Client: The target is the ribosomal silencing factor RsfS from Bacteroidota: MLESISATTRQRQHKSTRLHKNSKIITSIIRAIQEKKGQRIVSLDLRKIPEAIADFFIICEADNSIQIKAIAEHVEEYVKQQVGESPYRQEGYTALKWVLLDYVNVVVHIFYPETRQFYKLEEMWSDAEQTEFPDA

The starting nanobody, numbered sequentially rather than by an antibody scheme, is: QVQLQESGGGLVQAGGSLRLSCAASGSTISSAKAGWYRQAPGKQREFVAISFGRFTLYAGSVKGRFTISRDNAKNTVYLQMNSLEPEDTAVYYCNVELDETQYWGQGTQVTVSA

Co-folded model of the target and the binder:
């Protein structure tokens, strides 16, 4: 009887941890982007989209490759300082037209403006709640 | 130099299925950003799907109906299109971005009749 109850109550909950829009990793990413003058900062809340493999996308742009690199490096440094996280994967540091920092539950996208218009990620996720953040 | 060859388009009735293929030659595209776009007459080209790393992104109008996939052994990207609707009628283009360069296929016509 107690083993049956214990086995039932021991039943493992879904292990995935959902981020909240005010989670420290998300606020740290936004602040880091703002500190390096990233522009047109948008978050997409993907938590209600069952097929999504992240909880949030954070999207911004910068006018040149030097600034794109500076934003990306500052995000990595600041997130490490604030929450002890490093990206699971990063892409785009060679071309600096679209840098992707994959923190698993949140993914940061840093675009050159024409590249952002080409892919139109935020338009393509029409089901996501979109939040805009001020430029610094 | 990458060359892309689309195939698999054609005429299909509403509710039907088609599978588009985009075979690449000239370089391996296994690490490239690869995707599908479409353009109906008189409209702007629109994003359909993209595969990049572990991410697969879809336009809202095709979510749940279309699936992008890769076969790296064949250096090929696919678009499985199910539950086709007349509004899906367009020329479908494969796009690959490798080393800062974007490559486009010639396009393949998909026509969905009511």
């Amino acid at each position: 009887m107690l083993e049956s109850i214990s086995a039932t109550t021991r039943q493992r909950q879904h292990k995935s941890t959902r981020l909240h829009k005010n989670s420290k990793i998300i606020t740290s990413i936004i602040r880091a982007i703002q500190e390096k003058k990233g522009q047109r900062i948008v978050s997409l809340d993907l938590r209600k989209i069952p097929e999504a493999i992240a909880d949030f996308f954070i999207i911004c742009e910068a006018d040149n490759s030097i600034q794109i690199k500076a934003i990306a490096e500052h995000v990595e440094e600041y997130v490490k300082q604030q929450v002890g996280e490093s990206p699971y994967r990063q892409e785009g540091y060679t071309a600096l037209k679209w840098v992707l920092l994959d923190y698993v539950n949140v993914v940061v996208h840093i675009f050159y403006p024409e590249t952002r218009q080409f892919y139109k990620l935020e338009e393509m996720w029409s089901d996501a709640e979109q939040t805009e953040f001020p430029d610094a | 130099q990458v060359q892309l060859q689309e195939s698999g388009g054609g005429l299909v009735q509403a509710g039907g299925s088609l599978r588009l293929s985009c075979a690449a030659s000239g370089s391996t595209i296994s690490s490239a950003k690869a995707g599908w776009y479409r353009q109906a007459p008189g409209k702007q080209r629109e994003f359909v799907a993209i595969s990049f790393g572990r991410f697969t992104l879809y336009a809202g109008s095709v979510k749940g109906r279309f699936t992008i996939s890769r076969d790296n052994a064949k250096n090929t990207v696919y678009l499985q299109m199910n539950s086709l609707e007349p509004e899906d009628t367009a020329v479908y283009y494969c796009n690959v971005e490798l080393d800062e360069t974007q490559y486009w296929g010639q396009g393949t016509q998909v026509t969905v009749s009511a």

How does it sit?

Consultant: Every structure and binding effect here is predicted, not measured. The binder's CDR2 lies across the target's strands, with Ile50, Phe52 and Phe55 covering a largely hydrophobic patch around target Trp98 and Leu100, and Arg54 pairing with target Asp102. Framework residues Tyr37 and Phe47 meet the target's helical Phe118 and Met124.

Client: What do the binder edits arginine 54 to glutamine and phenylalanine 55 to lysine do?

Consultant: They impair predicted binding, and no reliable pose emerges. Glutamine cannot keep the salt bridge to target Asp102, and lysine brings charge where a ring covered target Ile53, Leu100 and Val107. Either could be responsible.

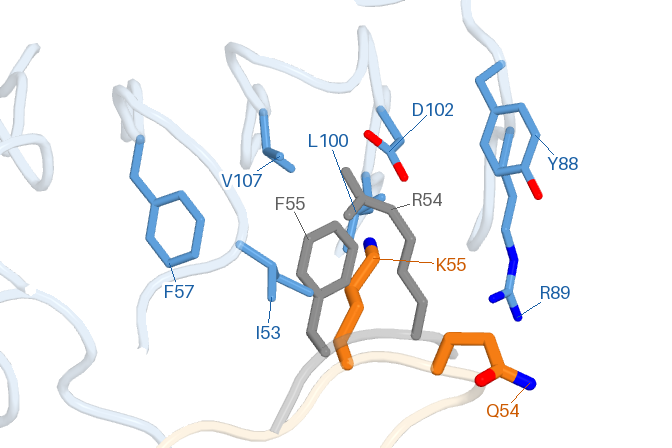
Arginine 54 to glutamine and phenylalanine 55 to lysine, overlaid on the parent's pose near target Ile53 and Asp102, with old side chains gray, new ones orange and target residues blue. Dashes in these pictures mark polar contacts in a single prediction; the discussion ignores those that don't recur across predictions.

Client: Gain, loss or no change from arginine 54 to tyrosine with phenylalanine 55 to isoleucine?

Consultant: A predicted loss, with placement uncertain. Isoleucine stays hydrophobic but lacks the flat ring, while tyrosine offers target Asp102 no positive charge.

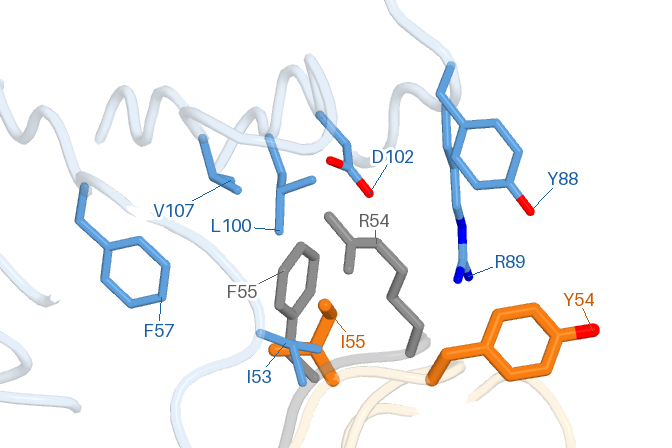
Arginine 54 to tyrosine and phenylalanine 55 to isoleucine, overlaid on the parent's pose near target Leu100 and Asp102.

Client: After phenylalanine 52 to tyrosine and leucine 57 to glycine, how well does it bind?

Consultant: Probably better, and this becomes the parent sequence. Tyr52 keeps the ring contacts with target Glu91, Trp98 and Leu100 and adds hydrogen bonds to the backbone of Gly92 and Trp98. Gly57 gives up target Leu121, and the pose shifts, moving binder Phe55 toward target Trp98, His109 and Leu121. The hydroxyl plausibly helps, but neither edit is isolated.

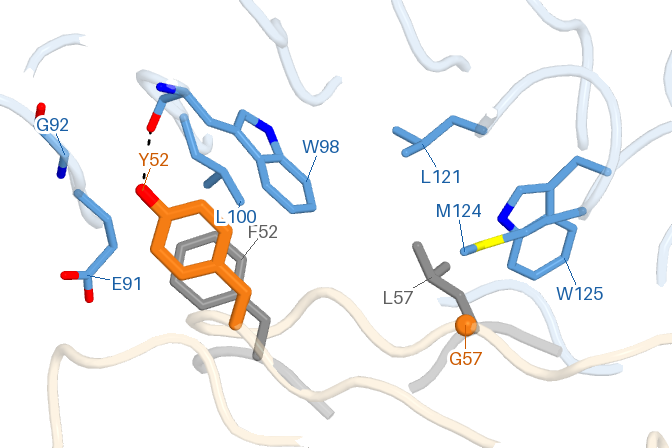
Phenylalanine 52 to tyrosine and leucine 57 to glycine, with target Gly92, Trp98 and Leu121.

Client: How does tyrosine 52 to proline with phenylalanine 55 to leucine compare?

Consultant: It probably falls far short of the parent sequence, with no dependable pose. Both rings around target Trp98 disappear, along with the tyrosine's hydrogen bonds, and proline may distort CDR2.

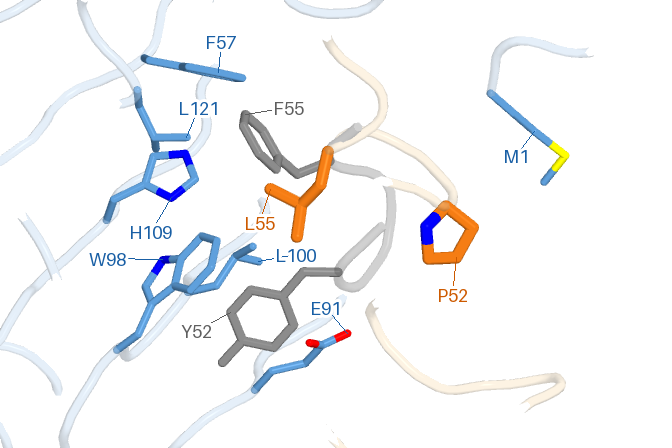
Tyrosine 52 to proline and phenylalanine 55 to leucine, with target Glu91, Trp98 and His109.

Client: With serine 30 to aspartate and phenylalanine 55 to tryptophan, would its grip change?

Consultant: Its predicted grip loosens sharply, leaving the pose unresolved. Ser30 in CDR1 had a backbone hydrogen bond to target Arg89. Aspartate might disturb that loop, or tryptophan might crowd target Phe57 and His109.

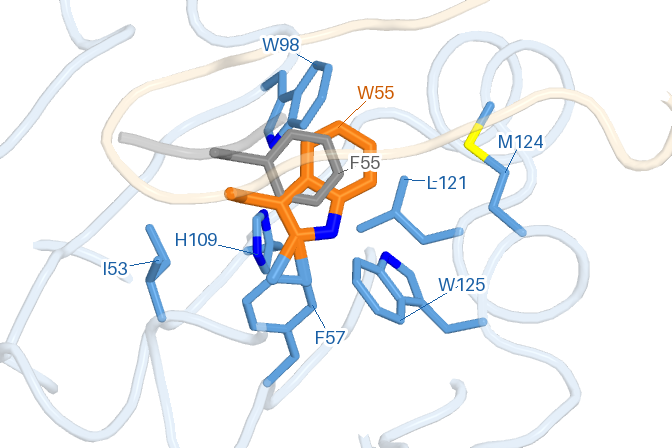
Phenylalanine 55 to tryptophan, with target Phe57, Trp98 and His109.

Client: What do serine 30 to arginine and glycine 53 to valine do?

Consultant: They severely impair predicted binding, and the binder finds no clear position. Arginine brings like charge near target Arg89. Gly53 only grazed target Arg89 and Glu91, but the CDR2 turn may need its flexibility.

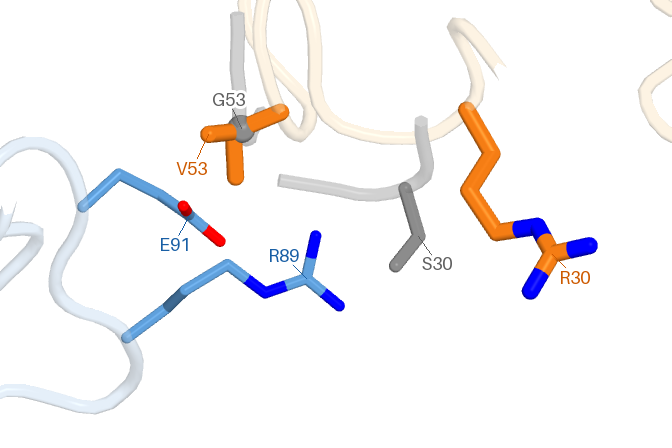
Serine 30 to arginine and glycine 53 to valine, with target Arg89 and Glu91.

Client: Gain, loss or no change from tyrosine 52 to isoleucine with arginine 54 to asparagine?

Consultant: A large predicted loss, without a trustworthy pose. Isoleucine has no hydroxyl for the target backbone, and short, neutral asparagine cannot form the salt bridge with target Asp102.

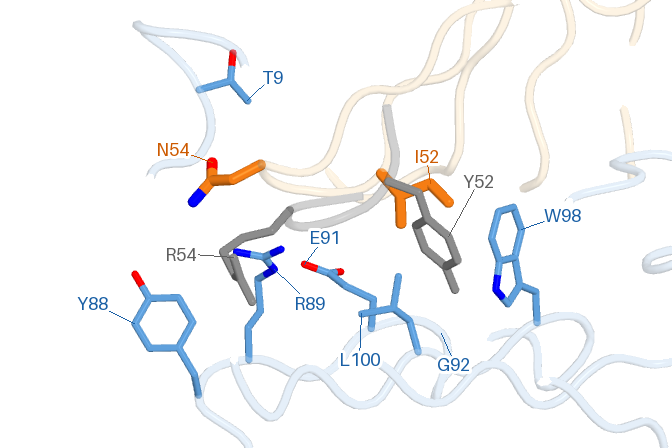
Tyrosine 52 to isoleucine and arginine 54 to asparagine, with target Tyr88, Gly92 and Trp98.

Client: How well does it bind after glycine 57 to phenylalanine and glutamate 100 to serine?

Consultant: Probably better, so both edits carry forward. Where glycine merely brushed target Met124, the new ring nestles among target Phe57, Trp98, His109, Leu121 and Met124. Binder Phe55 returns to its original patch, and binder Tyr37 gains a hydrogen bond to target Tyr119. In CDR3, Ser100 trades target Ala95 for Thr94, hydrogen bonding to its backbone. Filling the hydrophobic hollow seems important, though serine may contribute.

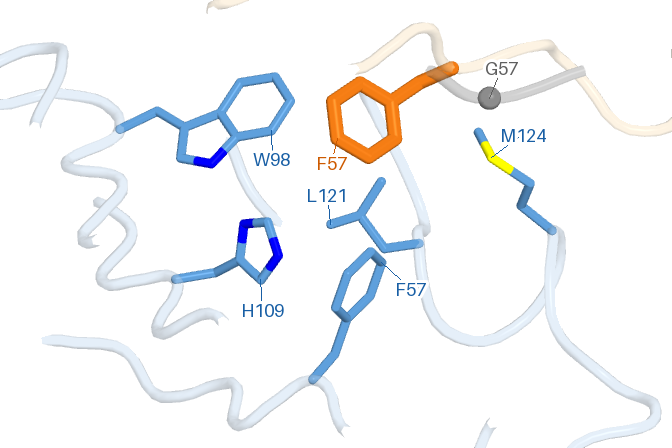
Glycine 57 to phenylalanine, with target Phe57, Trp98, His109, Leu121 and Met124.

Client: How does tyrosine 52 to aspartate with phenylalanine 55 to tryptophan compare?

Consultant: It probably underperforms the parent sequence by far, and its placement is unclear. Aspartate replaces a ring with negative charge beside target Glu91, while tryptophan may be too bulky between target Ile53 and Val107.

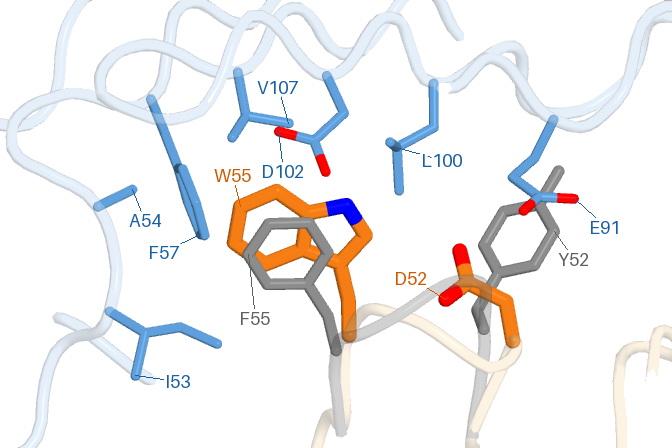
Tyrosine 52 to aspartate and phenylalanine 55 to tryptophan, overlaid on the parent's pose near target Ile53, Glu91 and Val107.

Client: Would aspartate 99 to glycine change its grip?

Consultant: Its predicted grip tightens, making this the parent sequence. Both residues only skim target Thr94, glycine also Ala95. Binder Lys33 gains a hydrogen bond to target Tyr119, while binder Ser100 loses its bond to Thr94. Shedding charge or adding flexibility may let CDR3 settle.

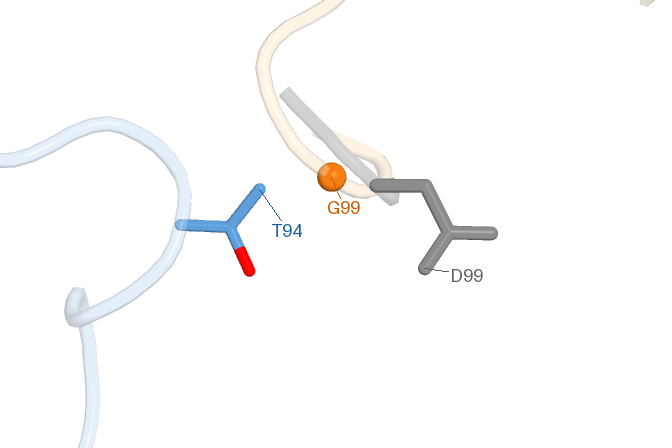
Aspartate 99 to glycine, with target Thr94.

Client: What do isoleucine 50 to histidine and arginine 54 to asparagine do?

Consultant: They greatly weaken predicted binding, and no convincing pose remains. Histidine puts polarity where isoleucine lay against target Trp98 and Tyr119. Asparagine removes an arginine that bonded to target Asp102 and the backbone of Ile53 and Val104.

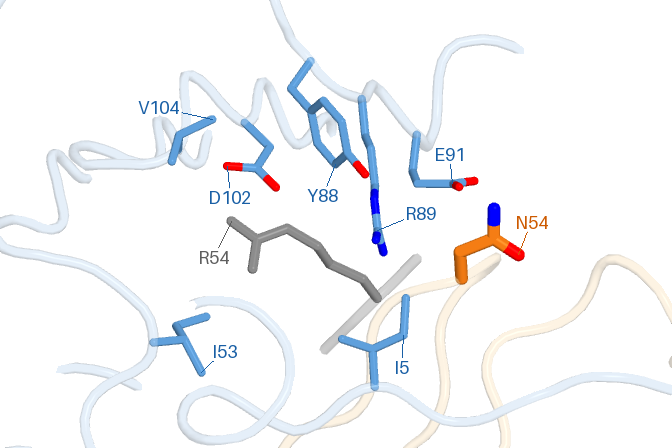
Arginine 54 to asparagine, with target Ile53, Asp102 and Val104.

Client: Gain, loss or no change from threonine 28 to aspartate with threonine 56 to leucine?

Consultant: Essentially no predicted change, so the parent sequence stays. Neither position holds a lasting target contact, before or after.

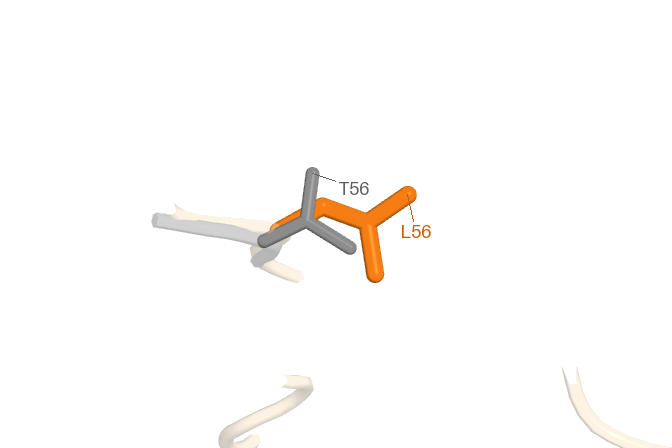
Threonine 56 to leucine, with no target residue close enough to draw.

Client: After tyrosine 52 to isoleucine and phenylalanine 57 to tryptophan, how well does it bind?

Consultant: Probably far less well. Both new side chains keep the same neighbours, but Ile52 loses the backbone hydrogen bonds to target Gly92 and Trp98, and binder Lys33 loses its bond to target Tyr119. Those losses may explain it, or tryptophan may fit poorly.

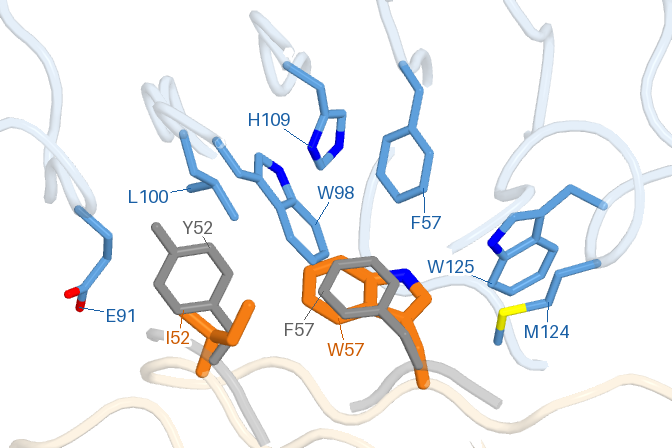
Tyrosine 52 to isoleucine and phenylalanine 57 to tryptophan, with target Glu91, Trp98 and His109.

Client: How does threonine 56 to leucine with threonine 101 to valine compare?

Consultant: It probably matches the parent sequence, which is retained. Neither threonine engaged the target; Leu56 just grazes target Met124, and Val101 stays clear.

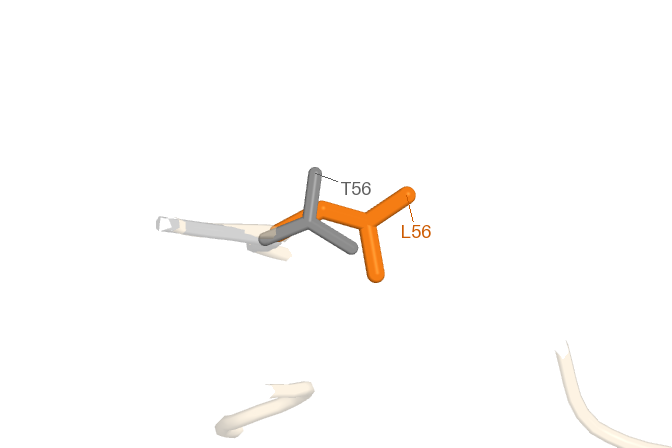
Threonine 56 to leucine, shown without target residues because none is near enough.

Client: Would phenylalanine 55 to valine with glycine 99 to tyrosine change its grip?

Consultant: Its predicted grip loosens greatly, with no settled pose. Valine is probably too small to span target Ile53, Leu100 and Val107, and tyrosine may crowd CDR3 near target Thr94.

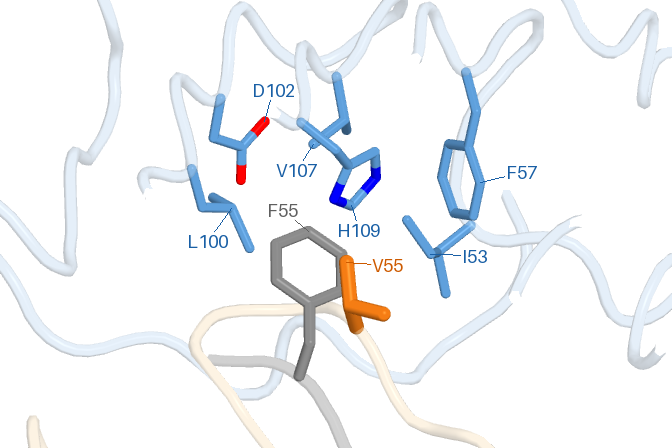
Phenylalanine 55 to valine, with target Ile53, Leu100 and Val107.

Client: What does phenylalanine 57 to isoleucine do?

Consultant: It strongly impairs predicted binding. Isoleucine still meets target Trp98, Leu121 and Met124 but no longer reaches target Phe57 or His109. This edit stands alone, suggesting that the hollow rewards the ring's reach and shape beyond mere hydrophobicity.

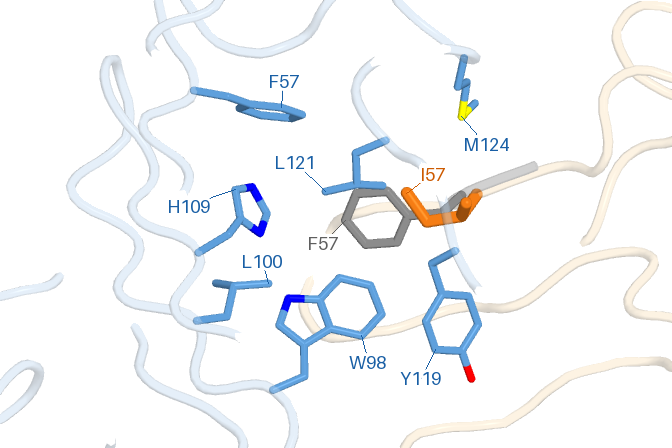
Phenylalanine 57 to isoleucine, with target Phe57, Trp98 and His109.

Client: Gain, loss or no change from lysine 33 to arginine with glycine 99 to proline?

Consultant: A predicted loss. In CDR1, arginine gives up lysine's hydrogen bond to target Tyr119, only brushing it and Trp98. Proline rests more fully against target Thr94 but may stiffen CDR3.

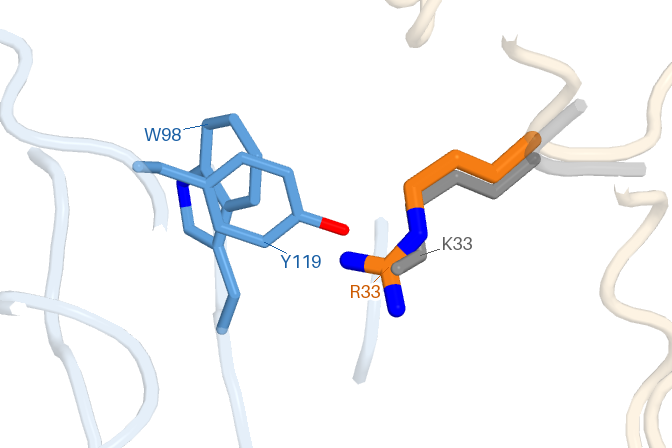
Lysine 33 to arginine, with target Trp98 and Tyr119.

Client: How well does it bind after threonine 56 to leucine and leucine 98 to arginine?

Consultant: Probably better, and both edits are kept. Leu56 lightly touches target Met124, while binder position 98 in CDR3 has no lasting contact either way. Leu56 appeared in neutral variants, hinting at arginine, but the contacts do not explain the gain.

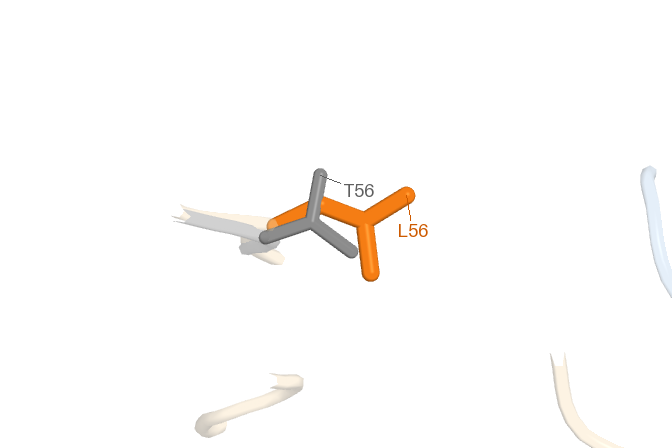
Threonine 56 to leucine, with no target residue within drawing range.

Client: Which design is best overall?

Consultant: That variant, predicted to bind far better than the start, with a confidently modelled interface. It carries Tyr52, Leu56, Phe57, Arg98, Gly99 and Ser100: QVQLQESGGGLVQAGGSLRLSCAASGSTISSAKAGWYRQAPGKQREFVAISYGRFLFYAGSVKGRFTISRDNAKNTVYLQMNSLEPEDTAVYYCNVERGSTQYWGQGTQVTVSA

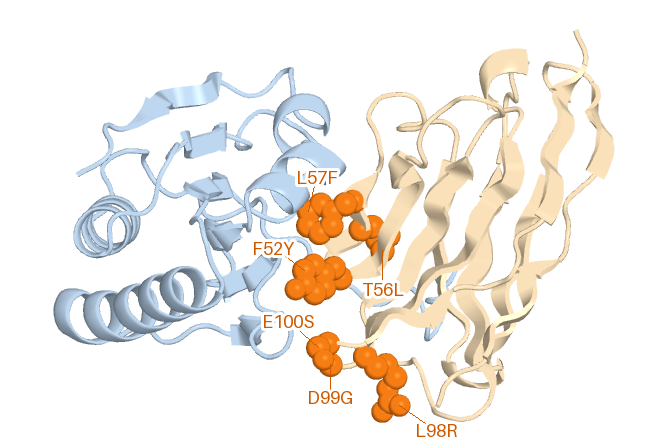
The final complex, with the target pale blue, the binder pale orange and side chains that differ from the start as orange spheres.

Client: What does this target want from a binder?

Consultant: The predictions favor an aromatic CDR2: tyrosine at 52 to bond with the target backbone, phenylalanine at 55 over target Ile53 and Val107, and phenylalanine at 57 reaching target Phe57 and His109. They favor keeping binder Arg54 against target Asp102, hydrophobic Ile50 against target Trp98, and binder Lys33, Tyr37 and Phe47 around target Tyr119, with glycine at binder position 99. Binder positions 28, 56 and 101 appear tolerant.

They disfavor losing those rings, enlarging them to tryptophan, putting charge at 52 or 55, or replacing binder Arg54 or Gly53. Most of that evidence comes from paired edits; only phenylalanine over isoleucine at 57 and glycine over aspartate at 99 rest on single edits.